# Fitting a helical minibinder to RsfS

How can two helices cover a patch of aromatic and aliphatic side chains while satisfying the charged and polar groups scattered among them? This is the problem posed by our site on the bacterial ribosomal silencing factor RsfS.

Target sequence: MAERIARLSLEKKATDVMVLDLRKISPVADFFVICTGESDVQVKAIVDHIEEELAKEKTTAWHREGYDFLRWVLLDFVDVVVHVFQPEVRAYYSLESLWGDAEITEFKDES

Starting binder, 64 residues: MSKKEKELEKKRKEYEEYLIETVEKMIKIPKKNSKEDDENLEIYIDLMFMFINWLVEKLIRKLQ

Modelled complex:
């Protein structure tokens, strides 16, 4: 699921896409997927695409937060939690530093 | 106390410690010496509480 979501975010030109493996360090989730959209419009496009494509696979988030402001949107798929940030908010909270012991996999468009 | 009750209490304390540690890290995020972020501070506080509230609910559900 986490890799699928990371790939979906790249289809909408998300940047700095990474998956944090939390299974050994946190009870909150198995993985975080963290990515960046440059604007409200792009963040919405990323979030909507993830939700729409996973809904075709009969998967829906049981919590969604931050969708009204599009600065930090959280999608909770239970075992995988997705964070879509604008750049300044991502830099401020630095979730990848808060979970700095996690194994990180970066995802980029095939190049 | 039964073995099941001891295991649940151990997990509850573990989640409480995890929550406290996470909140402390988020509150202590170093503020840059930037004055232009004063208007944004309220937004960042609101987003921080959004995440913390989600985290609390998430951990409570995992104890069920």
């Amino acid at each position: 699921m986490a890799e699928r979501i990371a790939r979906l975010s790249l289809e909408k030109k998300a940047t700095d896409v990474m998956v944090l493996d939390l299974r050994k360090i946190s009870p909150v989730a198995d993985f975080f997927v963290i990515c960046t959209g440059e604007s409200d419009v792009q963040v919405k496009a990323i979030v909507d695409h993830i939700e729409e494509e996973l809904a075709k696979e009969k998967t829906t988030a049981w919590h969604r937060e931050g969708y009204d402001f599009l600065r930090w949107v959280l999608l909770d798929f239970v075992d995988v939690v997705v964070h879509v940030f604008q750049p300044e908010v991502r830099a401020y909270y630095s979730l990848e530093s808060l979970w700095g012991d996690a194994e990180i996999t970066e995802f980029k468009d095939e190049s | 106390m039964s073995k099941k009750e001891k295991e649940l209490e151990k997990k509850r304390k573990e989640y409480e410690e995890y929550l406290i540690e996470t909140v402390e890290k988020m509150i202590k995020i170093p503020k840059k010496n930037s004055k232009e972020d004063d208007e944004n501070l309220e937004i960042y506080i609101d987003l921080m509480f959004m995440f913390i509230n989600w985290l609390v609910e998430k951990l409570i559900r995992k104890l069920q």

All structures and binding changes here are computed rather than measured. Every substitution is in the binder, and each mutant is made from and compared with the running best, initially the starting design.

## Leu41→Glu

Problem: Does Leu41→Glu tend to improve or spoil predicted binding?

Solution: It seems to do neither. Leu41, in helix 2, only grazes the target's Tyr92, and glutamate finds no lasting partner. Binder Tyr44 loses its packing against target Tyr93, at no apparent cost.

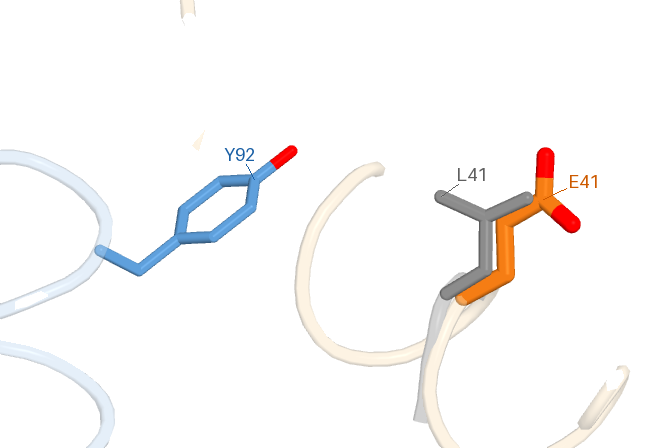
Leu41→Glu beside target Tyr92, with the old side chain gray, the new one orange and target residues blue. In every panel, a dashed line is a polar contact in that particular model; some don't hold up in repeat predictions, and the text doesn't count them.

## Leu47→Glu and Met48→Phe

Problem: Does the mutant with Leu47→Glu and Met48→Phe bind more tightly than the running best?

Solution: No, it is predicted to bind about as tightly. In helix 2, position 47 still touches target Trp72 but trades Val89 and Tyr93 for Arg71. Phe48 rests on target Tyr93 without methionine's backbone hydrogen bond. New contacts elsewhere may offset these losses.

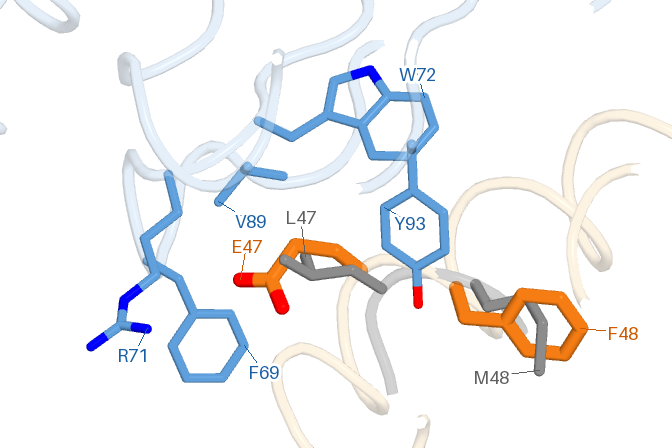
Leu47→Glu and Met48→Phe with target Arg71, Trp72, Val89 and Tyr93.

## Leu47→Ile and Lys58→Phe

Problem: How do Leu47→Ile and Lys58→Phe look for binding?

Solution: Poor; predicted binding deteriorates, and the mutant cannot be placed reliably. Lys58, in helix 2, ordinarily forms a salt bridge with target Asp76 and a hydrogen bond to the backbone of target Val78. Phenylalanine can make neither, a plausible cause, although isoleucine's different branching may contribute.

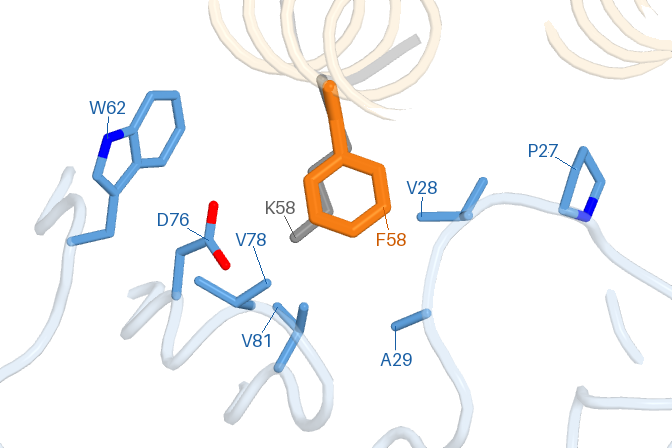
Lys58→Phe with target Val28, Asp76 and Val78.

## Lys31→Arg, Leu47→Phe and Phe51→Gln

Problem: With Lys31→Arg, Leu47→Phe and Phe51→Gln, does the binder still hold on as well?

Solution: No, it is expected to hold on less well, and its placement is uncertain. In the running best, helix 1's Lys31 touches target Tyr92, while helix 2's Phe51 nestles among target Trp72, Leu74, His83 and Trp99. Polar glutamine probably suits that pocket badly, but the three effects cannot be separated.

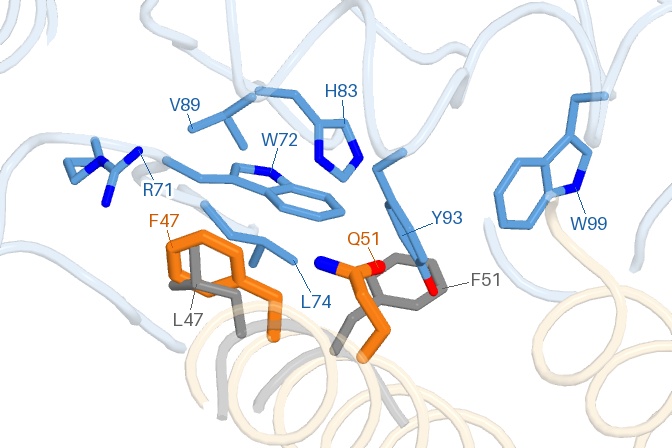
Leu47→Phe and Phe51→Gln with target Trp72, Leu74, His83 and Trp99.

## Tyr44→Met and Leu55→Arg

Problem: Do Tyr44→Met and Leu55→Arg tend to improve or spoil binding?

Solution: They are predicted to spoil it severely, and no trustworthy complex emerges. In the original helix 2, Tyr44 lies against target Val89, Tyr92 and Tyr93, and Leu55 against target Val28. Placing a charge against that valine may be costly, as may removing the tyrosine ring.

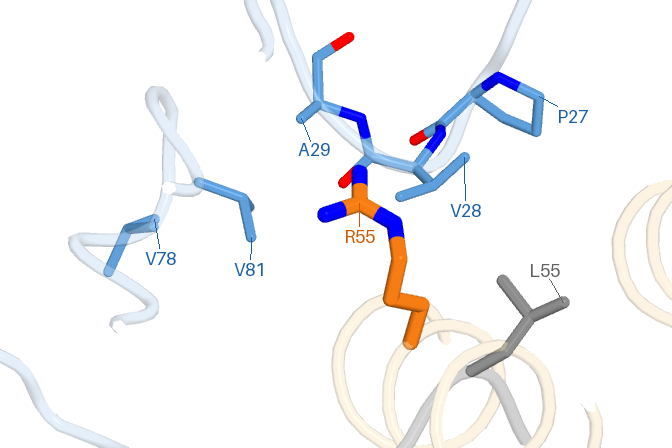
Leu55→Arg, superimposed on the running best's pose, near target Pro27, Val28 and Val78.

## Leu47→Tyr

Problem: Does the Leu47→Tyr mutant bind more tightly than the running best?

Solution: No, about as tightly in the model. Tyrosine retains contact with target Trp72 and Tyr93, gives up Val89 and hydrogen-bonds to the backbone of Arg71. An added hydrogen bond need not help, since its partners must first shed water.

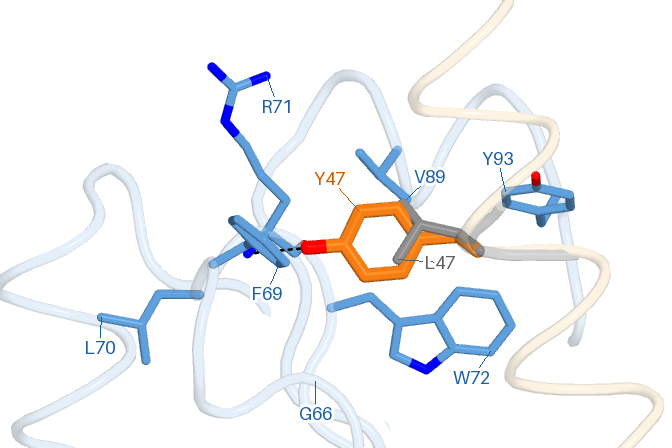
Leu47→Tyr with target Arg71, Trp72, Val89 and Tyr93.

## Tyr18→Asn and Trp54→Ser

Problem: How do Tyr18→Asn and Trp54→Ser look for binding?

Solution: Very poor; computed binding deteriorates sharply, with no dependable bound arrangement. Tyr18, in helix 1, normally hydrogen-bonds to target Ser26 and Trp99. Trp54, in helix 2, fills a target pocket lined by Val28, Phe32, His63, Leu74 and Val81, and hydrogen-bonds to Asp76. Small polar replacements probably leave gaps, though their individual costs are unknown.

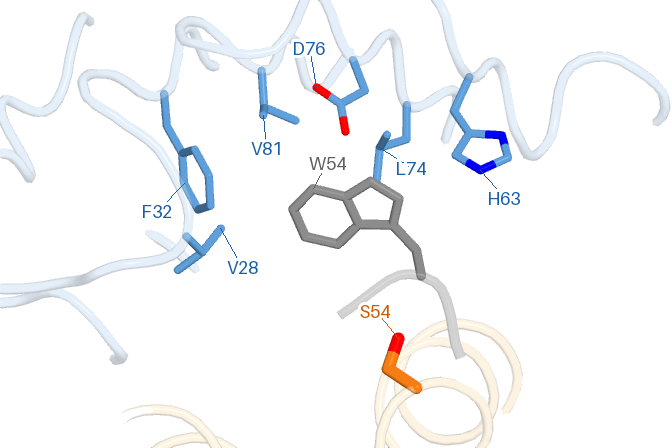
Trp54→Ser, superimposed on the running best's pose, with target Val28, Phe32, Leu74 and Asp76.

## Ile29→Pro and Leu59→Tyr

Problem: Does the mutant with Ile29→Pro and Leu59→Tyr hold on as well as before?

Solution: No, its predicted hold is weaker. Ile29, in helix 1, leans on target Tyr93; proline loses that contact and may distort the helix. In helix 2, Tyr59 meets target Pro27, which leucine only skims, while binder Lys62 leaves target Val28. Either substitution could be responsible.

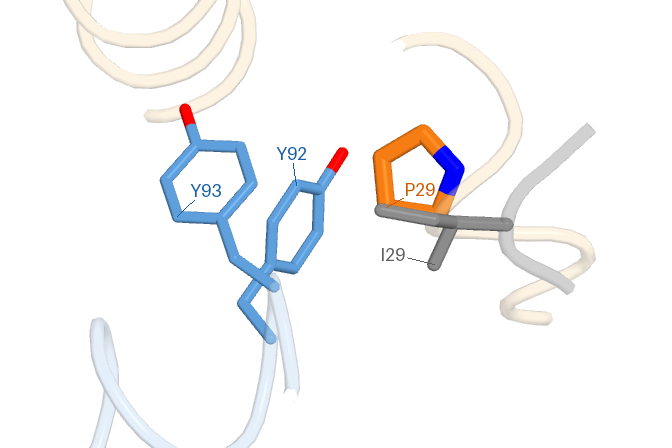
Ile29→Pro with target Tyr92 and Tyr93.

## Thr22→Val, Tyr44→Met and Leu55→Met

Problem: Do Thr22→Val, Tyr44→Met and Leu55→Met tend to improve or spoil predicted binding?

Solution: They tend to improve it, and all three enter the running best. In helix 1, Val22 offers target Trp99 a methyl in place of threonine's hydroxyl. Met44 keeps tyrosine's partners and adds target Glu88, which also gains a hydrogen bond from binder Asn40. Met55 stays on target Val28.

Better nonpolar fit may outweigh the contacts that binder Leu47 and Met48 lose with target Tyr93, but no single substitution earns the credit. Since Met44 is acceptable here, suspicion for the earlier severe loss shifts toward binder Arg55.

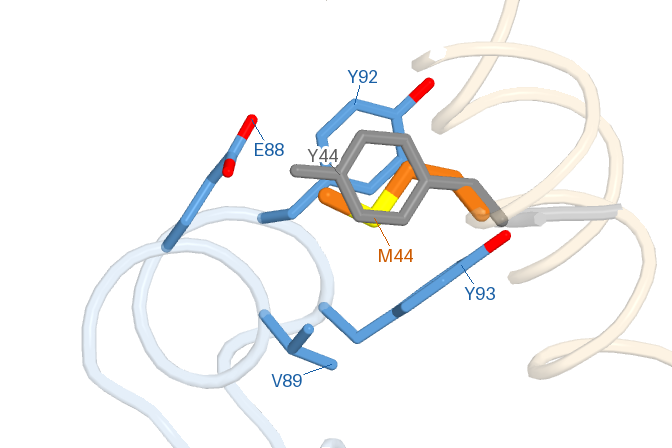
Tyr44→Met with target Glu88, Val89, Tyr92 and Tyr93.

## Glu57→Asp

Problem: Does the Glu57→Asp mutant bind more tightly than the running best?

Solution: No, computed binding is about the same. Glu57, in helix 2, merely brushes target His63, and the shorter aspartate has no stable contact. There is apparently little to lose.

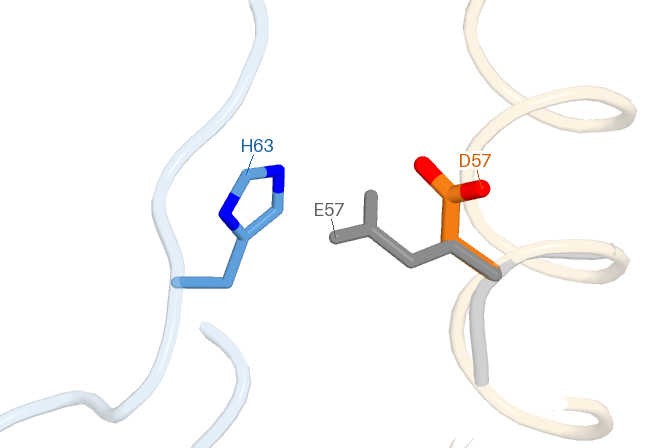
Glu57→Asp with target His63.

## Glu57→Arg

Problem: How does Glu57→Arg look for binding?

Solution: Unremarkable, with predicted binding essentially unchanged, so Glu57 stays. Arginine lies against target His63 and hydrogen-bonds to it. Immobilizing a long, flexible side chain may cost as much as those contacts return.

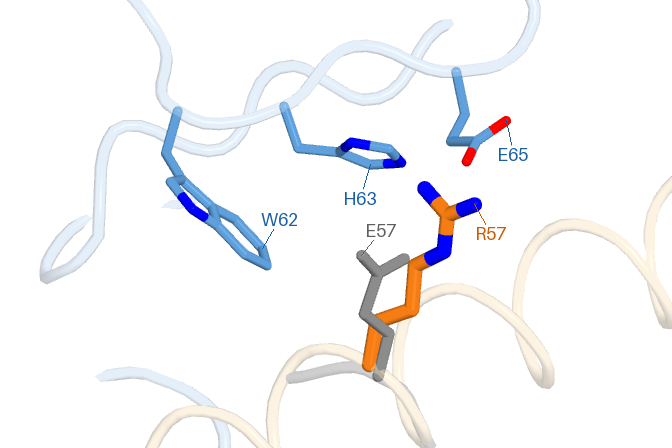
Glu57→Arg with target Trp62, His63 and Glu65.

## Pro30→Val

Problem: Does the Pro30→Val mutant still hold on as well as before?

Solution: Yes, and even better in the model, so Val30 joins the running best. This helix 1 proline scarcely reaches target Tyr92, whereas valine settles against target Tyr93. That packing, or relief of proline's backbone constraint, may outweigh the contacts lost between binder Met26 and target Leu98 and between binder Trp54 and target His63.

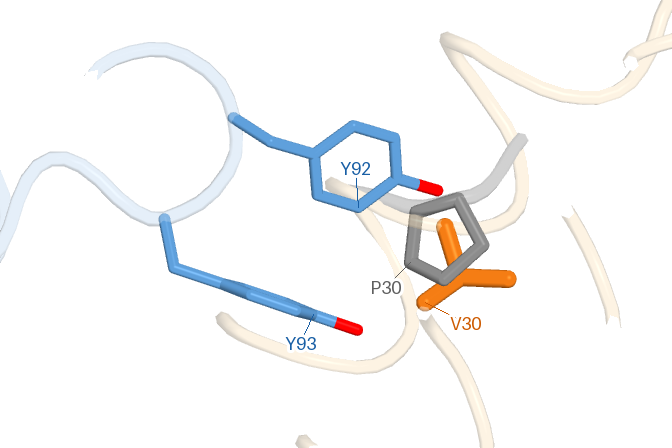
Pro30→Val with target Tyr92 and Tyr93.

## Tyr18→Val, Ile43→Glu and Lys58→Val

Problem: Do Tyr18→Val, Ile43→Glu and Lys58→Val tend to improve or spoil predicted binding?

Solution: They tend to spoil it. Val18 lacks tyrosine's hydrogen bonds to target Ser26 and Trp99, and Val58 forfeits the salt bridge to target Asp76. Position 43, in helix 2, exchanges packing against target Phe69 for a salt bridge to target Arg71, apparently too little compensation.

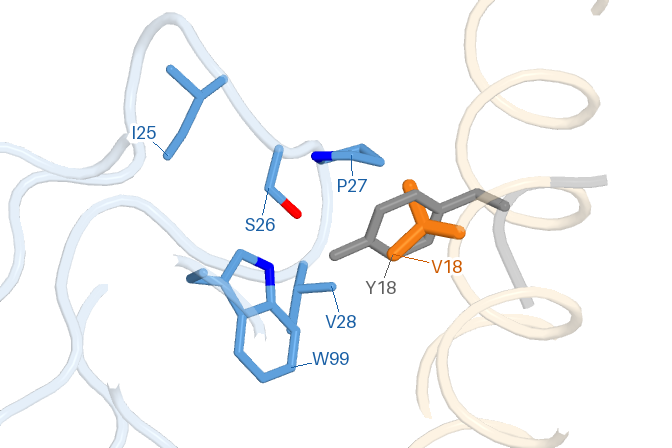
Tyr18→Val with target Ser26, Pro27 and Trp99.

## Ile43→Glu and Phe49→Leu

Problem: Does the mutant with Ile43→Glu and Phe49→Leu bind more tightly than the running best?

Solution: No, it is expected to bind about equally, and neither substitution is kept. Glu43 again swaps target Phe69 for Arg71, seemingly an even trade. Position 49, also in helix 2, makes no persistent target contact with either side chain.

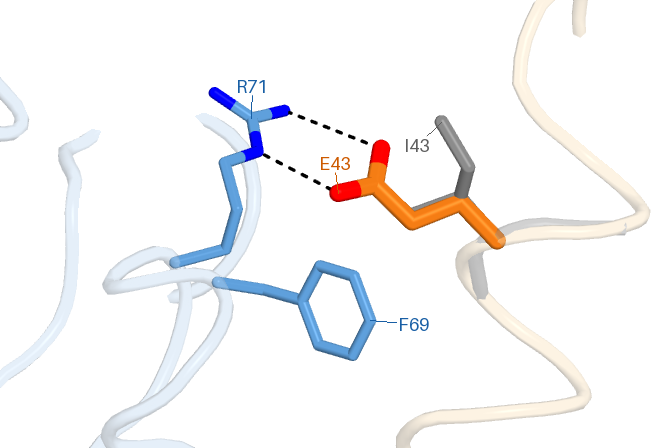
Ile43→Glu with target Phe69 and Arg71.

## Tyr18→Val

Problem: How does Tyr18→Val alone look for binding?

Solution: Poor; modelled binding deteriorates. Valine still touches target Pro27 but loses both hydrogen bonds. Packing also shifts elsewhere, with binder Ile29, Met44 and Met55 each losing a contact while others form. This substitution is enough to cause a setback, probably because the site rewards tyrosine's reach and hydroxyl.

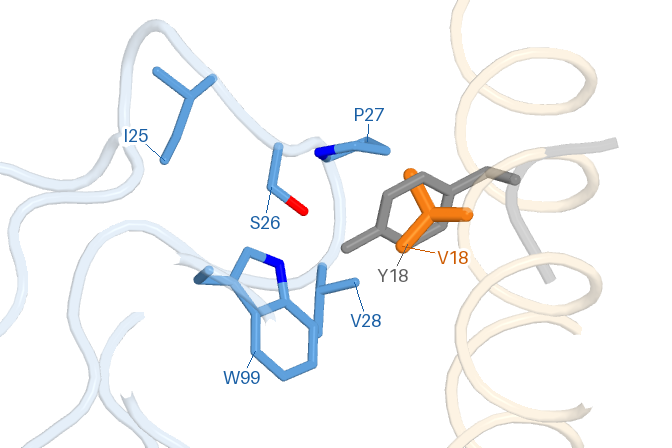
Tyr18→Val with target Ile25, Ser26, Pro27, Val28 and Trp99.

## Asp38→Pro and Arg61→Met

Problem: With Asp38→Pro and Arg61→Met, does the binder still hold on as well?

Solution: Yes, it is predicted to hold even better, and both join the running best. Position 38, early in helix 2, has no lasting target contact before or after, and Met61 rests on target Trp62 as arginine does. The contacts do not explain the gain. Proline might steady the start of the helix, or methionine might suit the indole ring better.

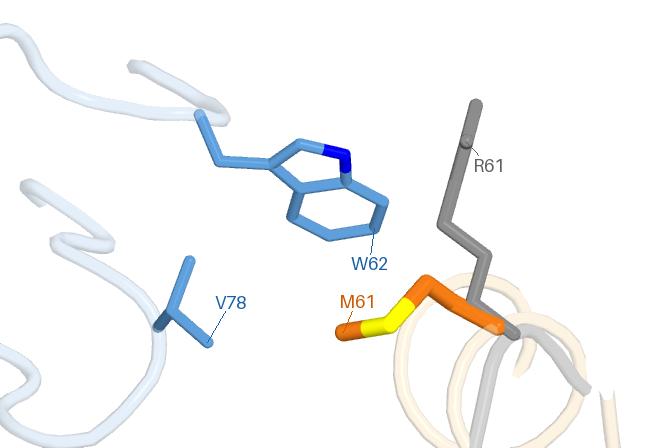
Arg61→Met with target Trp62 and Val78.

## What RsfS wants from a binder

The overall best design carries Thr22→Val, Pro30→Val, Asp38→Pro, Tyr44→Met, Leu55→Met and Arg61→Met. Its interface is confidently modelled, and its predicted binding is far better than the starting design's.

Final sequence: MSKKEKELEKKRKEYEEYLIEVVEKMIKIVKKNSKEDPENLEIMIDLMFMFINWMVEKLIMKLQ

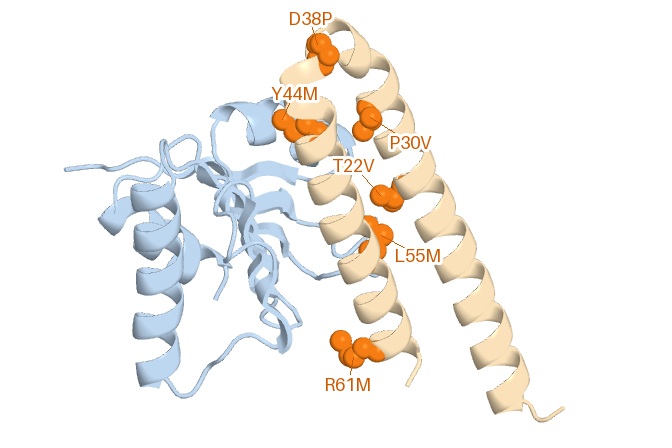
The final complex, with the target pale blue, the binder pale orange and side chains that differ from the start as orange spheres.

The predictions favor three aromatic anchors on the binder: Tyr18 hydrogen-bonding to target Ser26 and Trp99, Phe51 against target Trp72 and Trp99, and Trp54 in the pocket beside target Asp76. Binder Lys58 supplies that aspartate's counter-charge. Of these four, only Tyr18 is tested alone.

Around them, the predictions favor nonpolar binder side chains: Val22 on target Trp99; Ile29, Val30 and Met44 around target Tyr93; Met55 on target Val28; and Met61 on target Trp62. Binder positions 41, 43, 47 and 57 tolerate some variety, but new polar contacts there bring no clear predicted gain.

The patterns to avoid, inferred mostly from combined substitutions, are shrinking the aromatic anchors, removing the lysine at binder position 58, placing a charge at 55 and introducing proline at 29.